Q: A serine at the start of a helix lies within reach of two loops of a nanobody. It belongs to the target, a bacterial anti-sigma factor antagonist.

Target: MAEVKYTFSELLVTGKTNPIKLIALEGILDESNADDFAPKIYEVIEQMPNETSVIIDLEKLSYMNSKSIGYIADYYNKVSAKGGKIIIAKPARNVKETLCVVGLDQMIPFTQTLEEAKLQA

Starting nanobody: QVQLQESGGGLVQAGGSLRLSCAASGRTDSTNLMGWFRQAPGKEREFVAAIFISIGATNYADSVKGRFTISRDNAKNTVYLQMNSLKPEDTAVYYCAALTDEGRRRDYWYWGQGTQVTVSS

This is the structural model for those sequences.
């Protein structure tokens, strides 16, 4: 079974009512763990106030299967429905390429740094 | 292996509607995404719409949002693209695509043959 490690934290930004939710992922999301992992992100989105932005830091995520990409599209829809923004920071090239093919780059900013992601949140 | 067969293309006047169908056959149990891409003469193939199979989430290119709707009939392994308010710039060959999880952290794209949509002014 592949492993994915995750950290949930909050970033305080001057001038924002709600902290930014930061989700950092490390390892691999594949068919062995994607369905077990996704509910953890849904719970964060469900519990957060309206107009809360989410940054998903993918710097240490080496692989993401097609089902997990579907989950990211759904996270975008749910965060947007609550008036928030979702931003993907530091995706590996292979992960970014797949996300772009399915058009997610038209909706979700991809950034090279966490600082750039904070500015866009 | 997955085989995809498109139908429903044709000639339509601007402002009109068409409904494309894509029937999937073969090994469809590992298909996580089905969608539509299009290619106009002299242009690169571009993303139009996708549906993520297990979760039902959808994604659309900005150029078609509000006009096109992707849907799926699970019982028939068939995906539809309802195209309303068609414009001459929607003229293209429309391709059905499926993204499968082939195991061993490999995802693979299967493509249909394409169906021509021509929108006259």
């Amino acid at each position: 079974m592949a492993e994915v490690k995750y950290t949930f934290s909050e970033l305080l930004v001057t001038g924002k009512t709600n902290p930014i939710k930061l989700i950092a992922l490390e390892g691999i999301l594949d068919e062995s763990n994607a369905d077990d992992f996704a509910p953890k992100i849904y719970e964060v989105i469900e519990q957060m106030p309206n107009e809360t932005s989410v940054i998903i830091d993918l710097e240490k995520l080496s692989y993401m299967n097609s089902k997990s990409i579907g989950y990211i599209a759904d996270y975008y829809n749910k965060v947007s429905a609550k008036g928030g923004k979702i931003i993907i920071a530091k995706p590996a090239r292979n992960v970014k390429e797949t996300l772009c093919v399915v058009g997610l780059d038209q909706m979700i900013p991809f950034t090279q740094t966490l600082e750039e992601a904070k500015l866009q949140a | 292996q997955v085989q995809l067969q498109e139908s429903g293309g044709g000639l339509v006047q601007a402002g009109g509607s068409l409904r494309l169908s894509c029937a999937a056959s073969g090994r469809t149990d590992s298909t996580n995404l089905m969608g539509w891409f299009r290619q106009a003469p002299g242009k690169e193939r571009e993303f139009v719409a996708a549906i993520f199979i297990s979760i039902g989430a959808t994604n659309y290119a900005d150029s078609v949002k509000g006009r096109f709707t992707i849907s799926r009939d699970n019982a028939k392994n068939t995906v539809y693209l309802q195209m309303n308010s068609l414009k001459p710039e929607d003229t293209a060959v429309y391709y059905c695509a499926a993204l499968t999880d082939e195991g061993r952290r490999r995802d693979y794209w299967y493509w249909g043959q394409g169906t021509q949509v021509t929108v006259s002014s």

How do they meet?

A: Binder CDR1 and CDR3 flank that serine, S66, while CDR2 lies along its helix. Numbering is sequential, not by an antibody scheme. All structures and binding outcomes here are a model's predictions, not measurements.

Q: What do the binder replacements I55P and D107E do?

A: Predicted affinity increases, and this mutant becomes the baseline. In CDR2, proline keeps isoleucine's contacts with target G70, Y71 and D74. In CDR3, glutamate trades a hydrogen bond to target Y63 for bonds to the side chain and backbone of S66. Its longer reach may help, though neither replacement is tested alone.

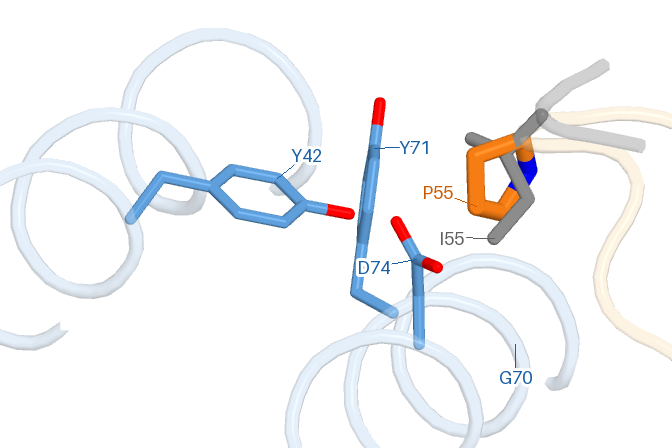
I55P near target G70, Y71 and D74, with the old side chain gray, the new orange and target residues blue. These views use one predicted model apiece and draw its polar contacts as dashes; the text counts only contacts that most of the models share.

Q: What about L99Y in CDR3?

A: Computed binding goes down sharply. Tyrosine still touches target S66 and adds T98, but binder N32 loses its hold on S66. The ring probably crowds this spot.

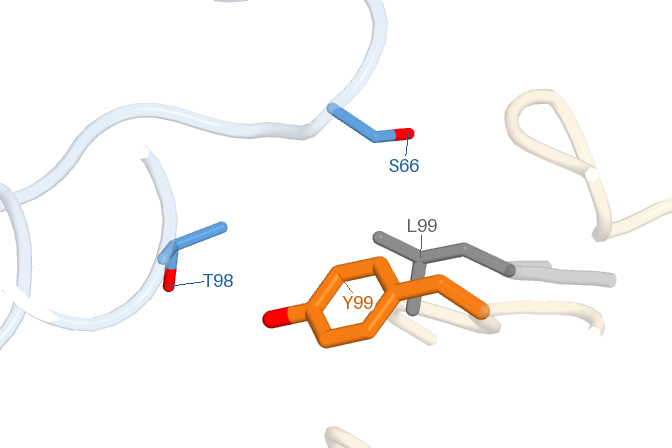
L99Y beside target S66 and T98.

Q: And L33E with G103V in the binder?

A: The mutant is far inferior by the score. CDR1 glutamate still meets target V102, putting a charge against a nonpolar side chain, which is likely costly. Binder N59 loses its hydrogen bonds to the backbone there. The CDR3 valine has no lasting contact, where glycine grazed target E31.

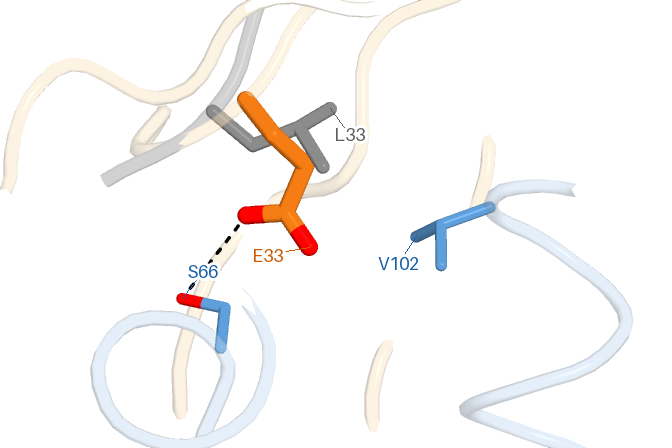
L33E with target S66 and V102.

Q: How do T58N and R105S fare?

A: Predicted affinity decreases greatly. CDR2 position 58 only brushes target N77 either way. In CDR3, arginine lies against target I28 and Y63 and forms a salt bridge with D30, whereas serine keeps only Y63. That loss is the likelier cause.

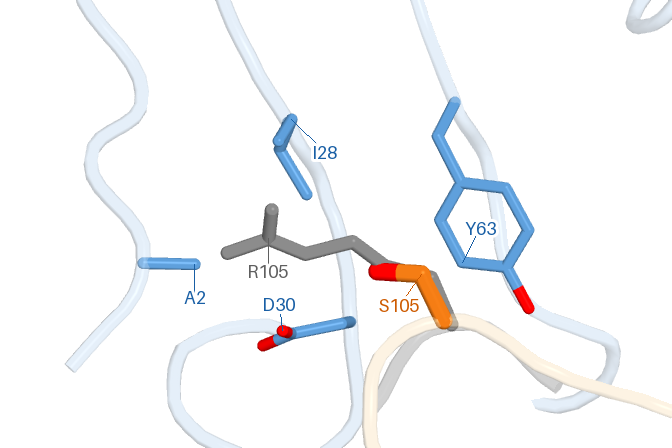
R105S with target I28, D30 and Y63.

Q: What follows from N32S plus L99F?

A: There is a large drop in computed binding. The CDR1 serine still hydrogen-bonds to target S66 but no longer nestles against it and K67. Phenylalanine touches S66, while binder R105 loses its contacts. A ring at 99 may again disturb its neighbours, although the two effects cannot be separated.

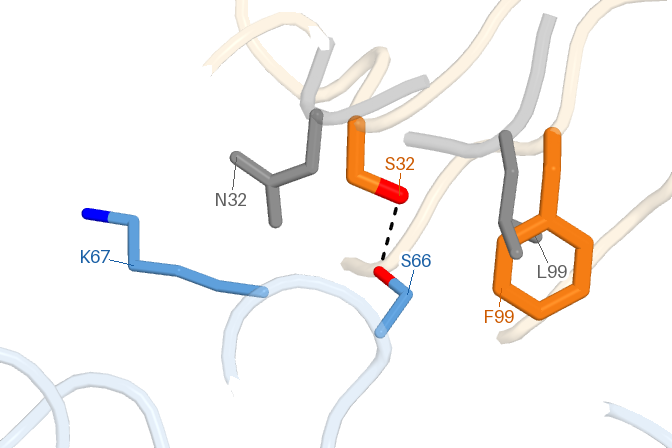
N32S and L99F near target S66 and K67.

Q: Then L33V with R105K?

A: By the score, this pair is much inferior. Valine still touches target V102, though binder N59 loses its backbone partners. Lysine merely grazes target Y63 and makes no salt bridge, suggesting that positive charge alone cannot replace arginine's broad, flat tip.

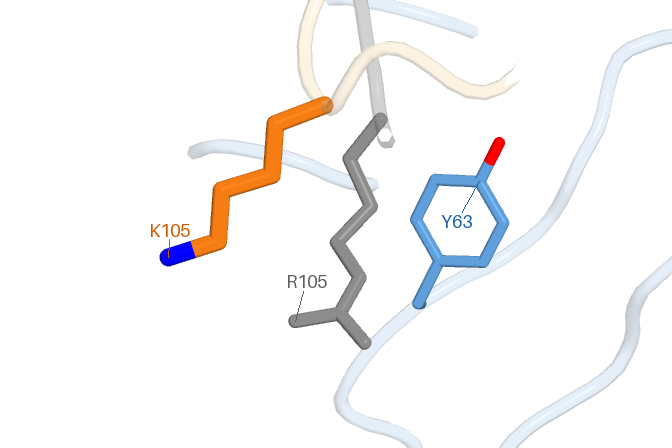
R105K near target Y63, with the old binder overlaid on the new pose.

Q: What does R104D do in CDR3?

A: Predicted affinity decreases. Arginine only skims target E31, and aspartate makes no stable contact. Contacts explain little here, but repulsion from the acidic target D30 and E31 is plausible.

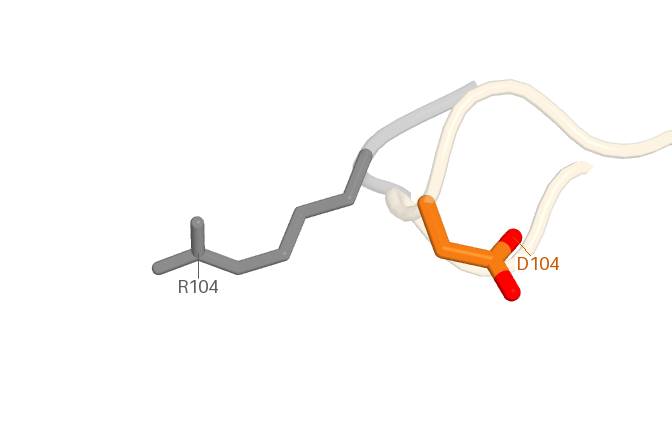
R104D, with no target residue near enough to draw.

Q: How about S54T and L99I?

A: Computed binding goes down. CDR2 threonine sits more firmly against target K67 and Y71, but isoleucine has only a faint contact with S66. Binder E107 loses its bond to that serine's side chain, and binder W109 leaves target V102. Leucine's shape seems to fit better, though threonine may share the blame.

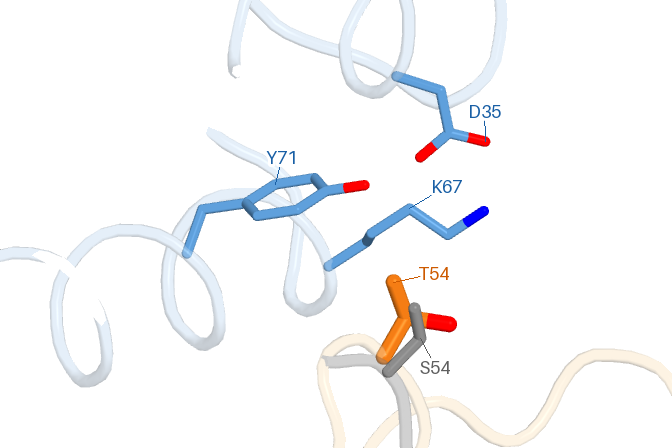
S54T with target K67 and Y71.

Q: And F52N in CDR2?

A: Predicted affinity falls steeply, and the model finds no reliable arrangement for the complex. Phenylalanine covers target I69, G70, A73 and V102. A small polar amide is presumably a poor cover for that nonpolar patch.

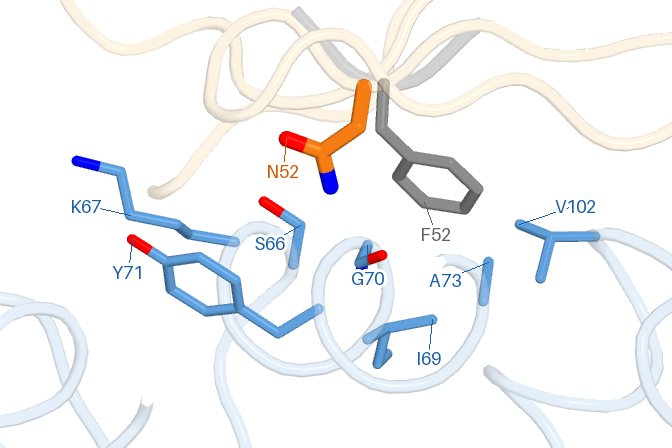
F52N with target I69, G70, A73 and V102.

Q: What happens with D101N and R105G?

A: This mutant is inferior by the score. CDR3 asparagine removes a negative charge beside target E31 and hydrogen-bonds to it. Glycine, however, gives up the salt bridge to target D30 and nearly all other contact, probably outweighing any benefit.

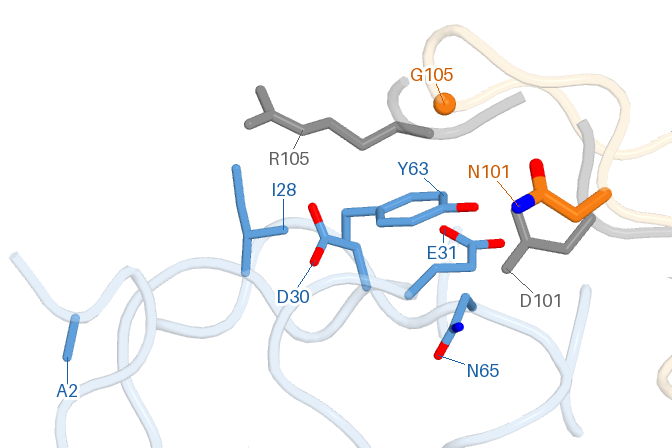
D101N and R105G with target D30, E31 and Y63.

Q: What about R105I alone?

A: Computed binding goes down a long way. Isoleucine makes no steady contact. Binder R104 takes over at target I28 and Y63, but the salt bridge is gone and binder N32 leaves S66. This isolates position 105, where hydrophobic bulk appears to be no substitute for arginine.

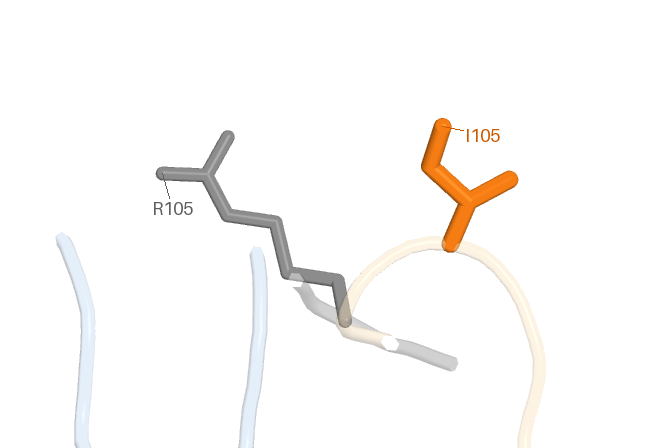
R105I with the old binder overlaid on the new pose and no target residue near enough to draw.

Q: How does F52W with W109L compare?

A: A large decrease in predicted affinity follows. Tryptophan keeps phenylalanine's contacts and hydrogen-bonds to the backbone of target S66, but binder N32 loses that serine. CDR3 leucine reaches target V101 without V102. Either crowding at 52 or thinner coverage at 109 could be responsible.

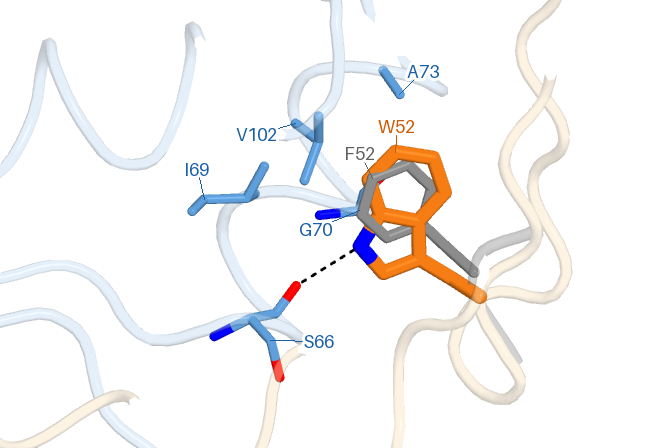
F52W with target S66, I69, G70, A73 and V102.

Q: And P55K together with R105S?

A: Computed binding goes down. Lysine keeps target Y71 and D74, exchanging G70 for Y42. Serine touches target Y63 and hydrogen-bonds to D30, probably a weak stand-in for arginine's salt bridge and contact with I28.

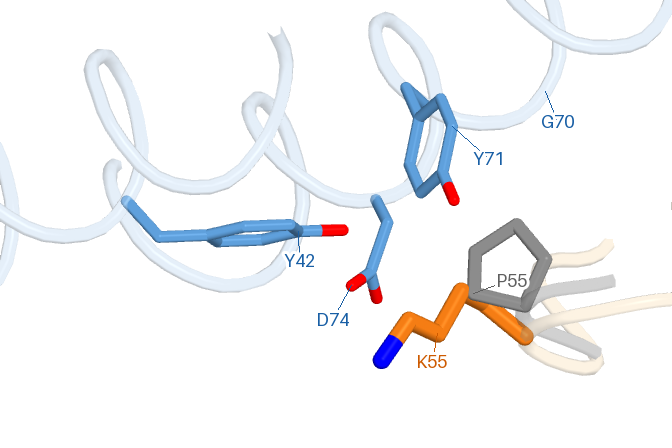
P55K with target Y42, G70, Y71 and D74.

Q: What does E107I do?

A: It is inferior to the baseline by the score. Isoleucine still touches target N65 but cannot make glutamate's hydrogen bonds to S66. Binder D101 bonds to the serine instead, apparently without making up the loss.

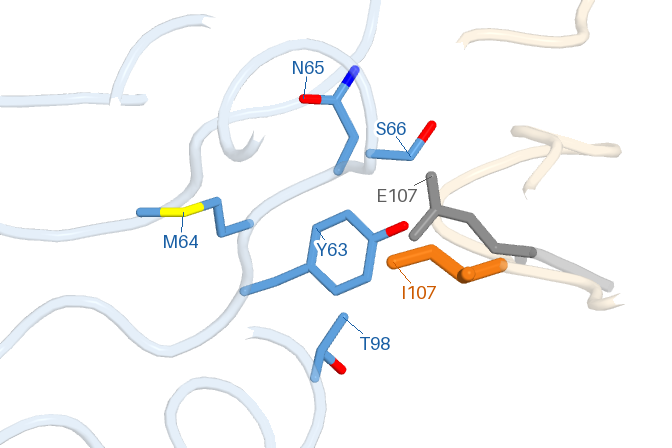
E107I with target N65 and S66.

Q: How about F52M and W109M?

A: Predicted affinity decreases markedly. M52 retains only target G70, and M109 only V101, so both lose V102. Flexible chains seem to cover this surface less well than the rings, though their separate costs are unknown.

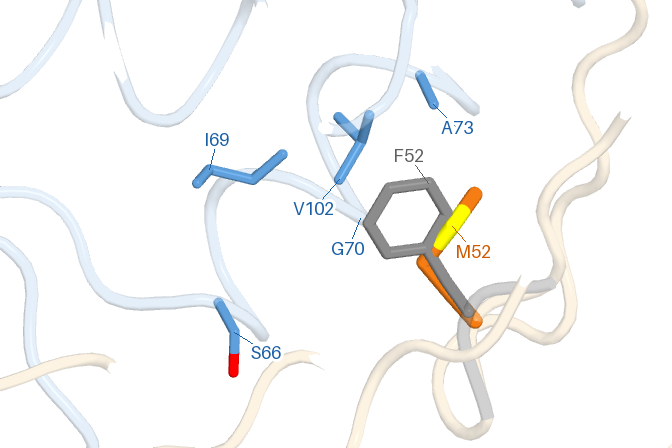
F52M with target I69, G70, A73 and V102.

Q: What comes of D101Y?

A: Computed binding goes up, making this mutant the baseline. Tyrosine rests against target E31, where aspartate placed a like charge. Binder N32 now hydrogen-bonds to E31, and binder R104 touches target D30 and pairs its backbone with that of E31. Relieving the repulsion probably lets the loop settle closer.

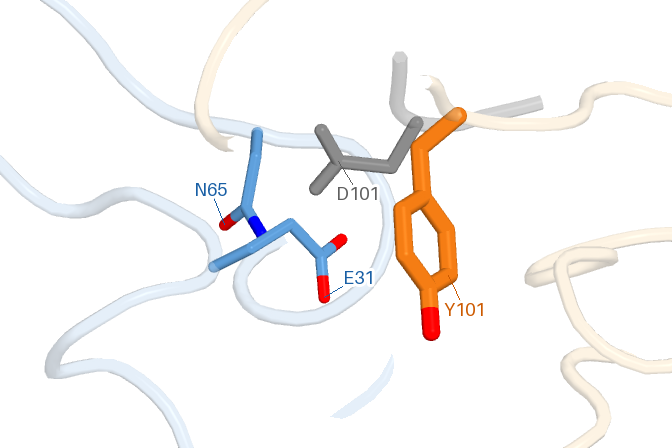
D101Y with target E31 and N65.

Q: And P55M with R104H?

A: The mutant is superior by the score, and both replacements are kept. Methionine meets target G70, Y71 and D74, as proline did. Histidine preserves the backbone bond and the contacts with target D30 and S32, and also lies against E31. That snugger fit may help, but the credit cannot be divided.

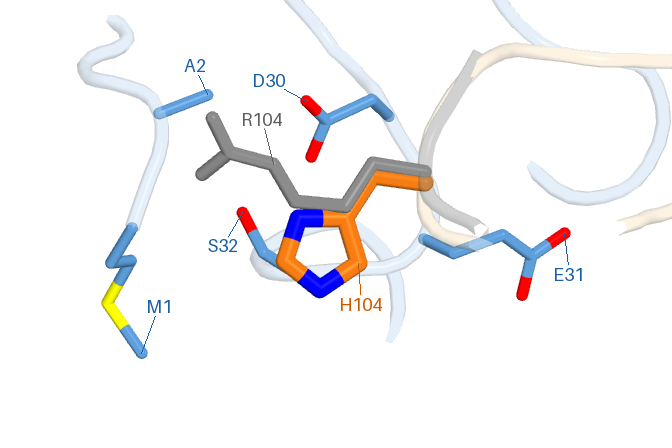
R104H with target D30, E31 and S32.

Q: Which design comes out best?

A: That one, carrying I55M, D101Y, R104H and D107E. Its predicted affinity is far above the start's, and its interface is modelled with confidence.

Final nanobody: QVQLQESGGGLVQAGGSLRLSCAASGRTDSTNLMGWFRQAPGKEREFVAAIFISMGATNYADSVKGRFTISRDNAKNTVYLQMNSLKPEDTAVYYCAALTYEGHRREYWYWGQGTQVTVSS

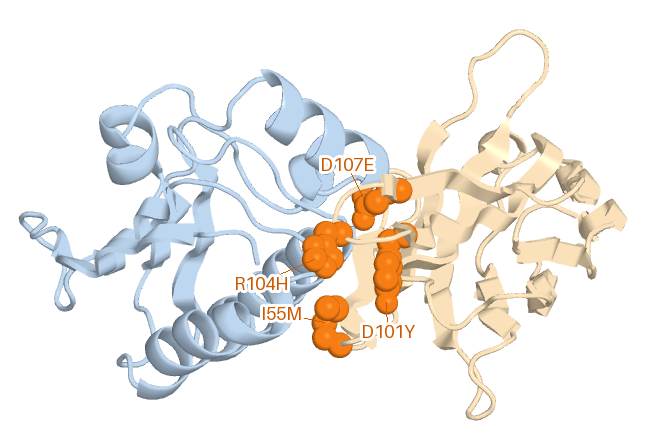
The final complex, with the target pale blue, the binder pale orange and side chains that differ from the start as orange spheres.

Q: What does this target want from a binder?

A: The predictions favor aromatic cover for its nonpolar surface: binder F52 over target I69, G70, A73 and V102, and W109 over V101 and V102, with L33 alongside. Around target S66, they favor hydrogen bonds from binder N32 and E107, next to leucine at 99. The target's acidic loop suits binder R105 bridging to D30, with Y101 and H104 against E31. Binder position 55 appears tolerant, accepting isoleucine, proline or methionine.

They argue against replacing R105, putting a small polar residue at 52 or a ring at 99, and placing aspartate at 101 or 104, beside the target's own negative charges.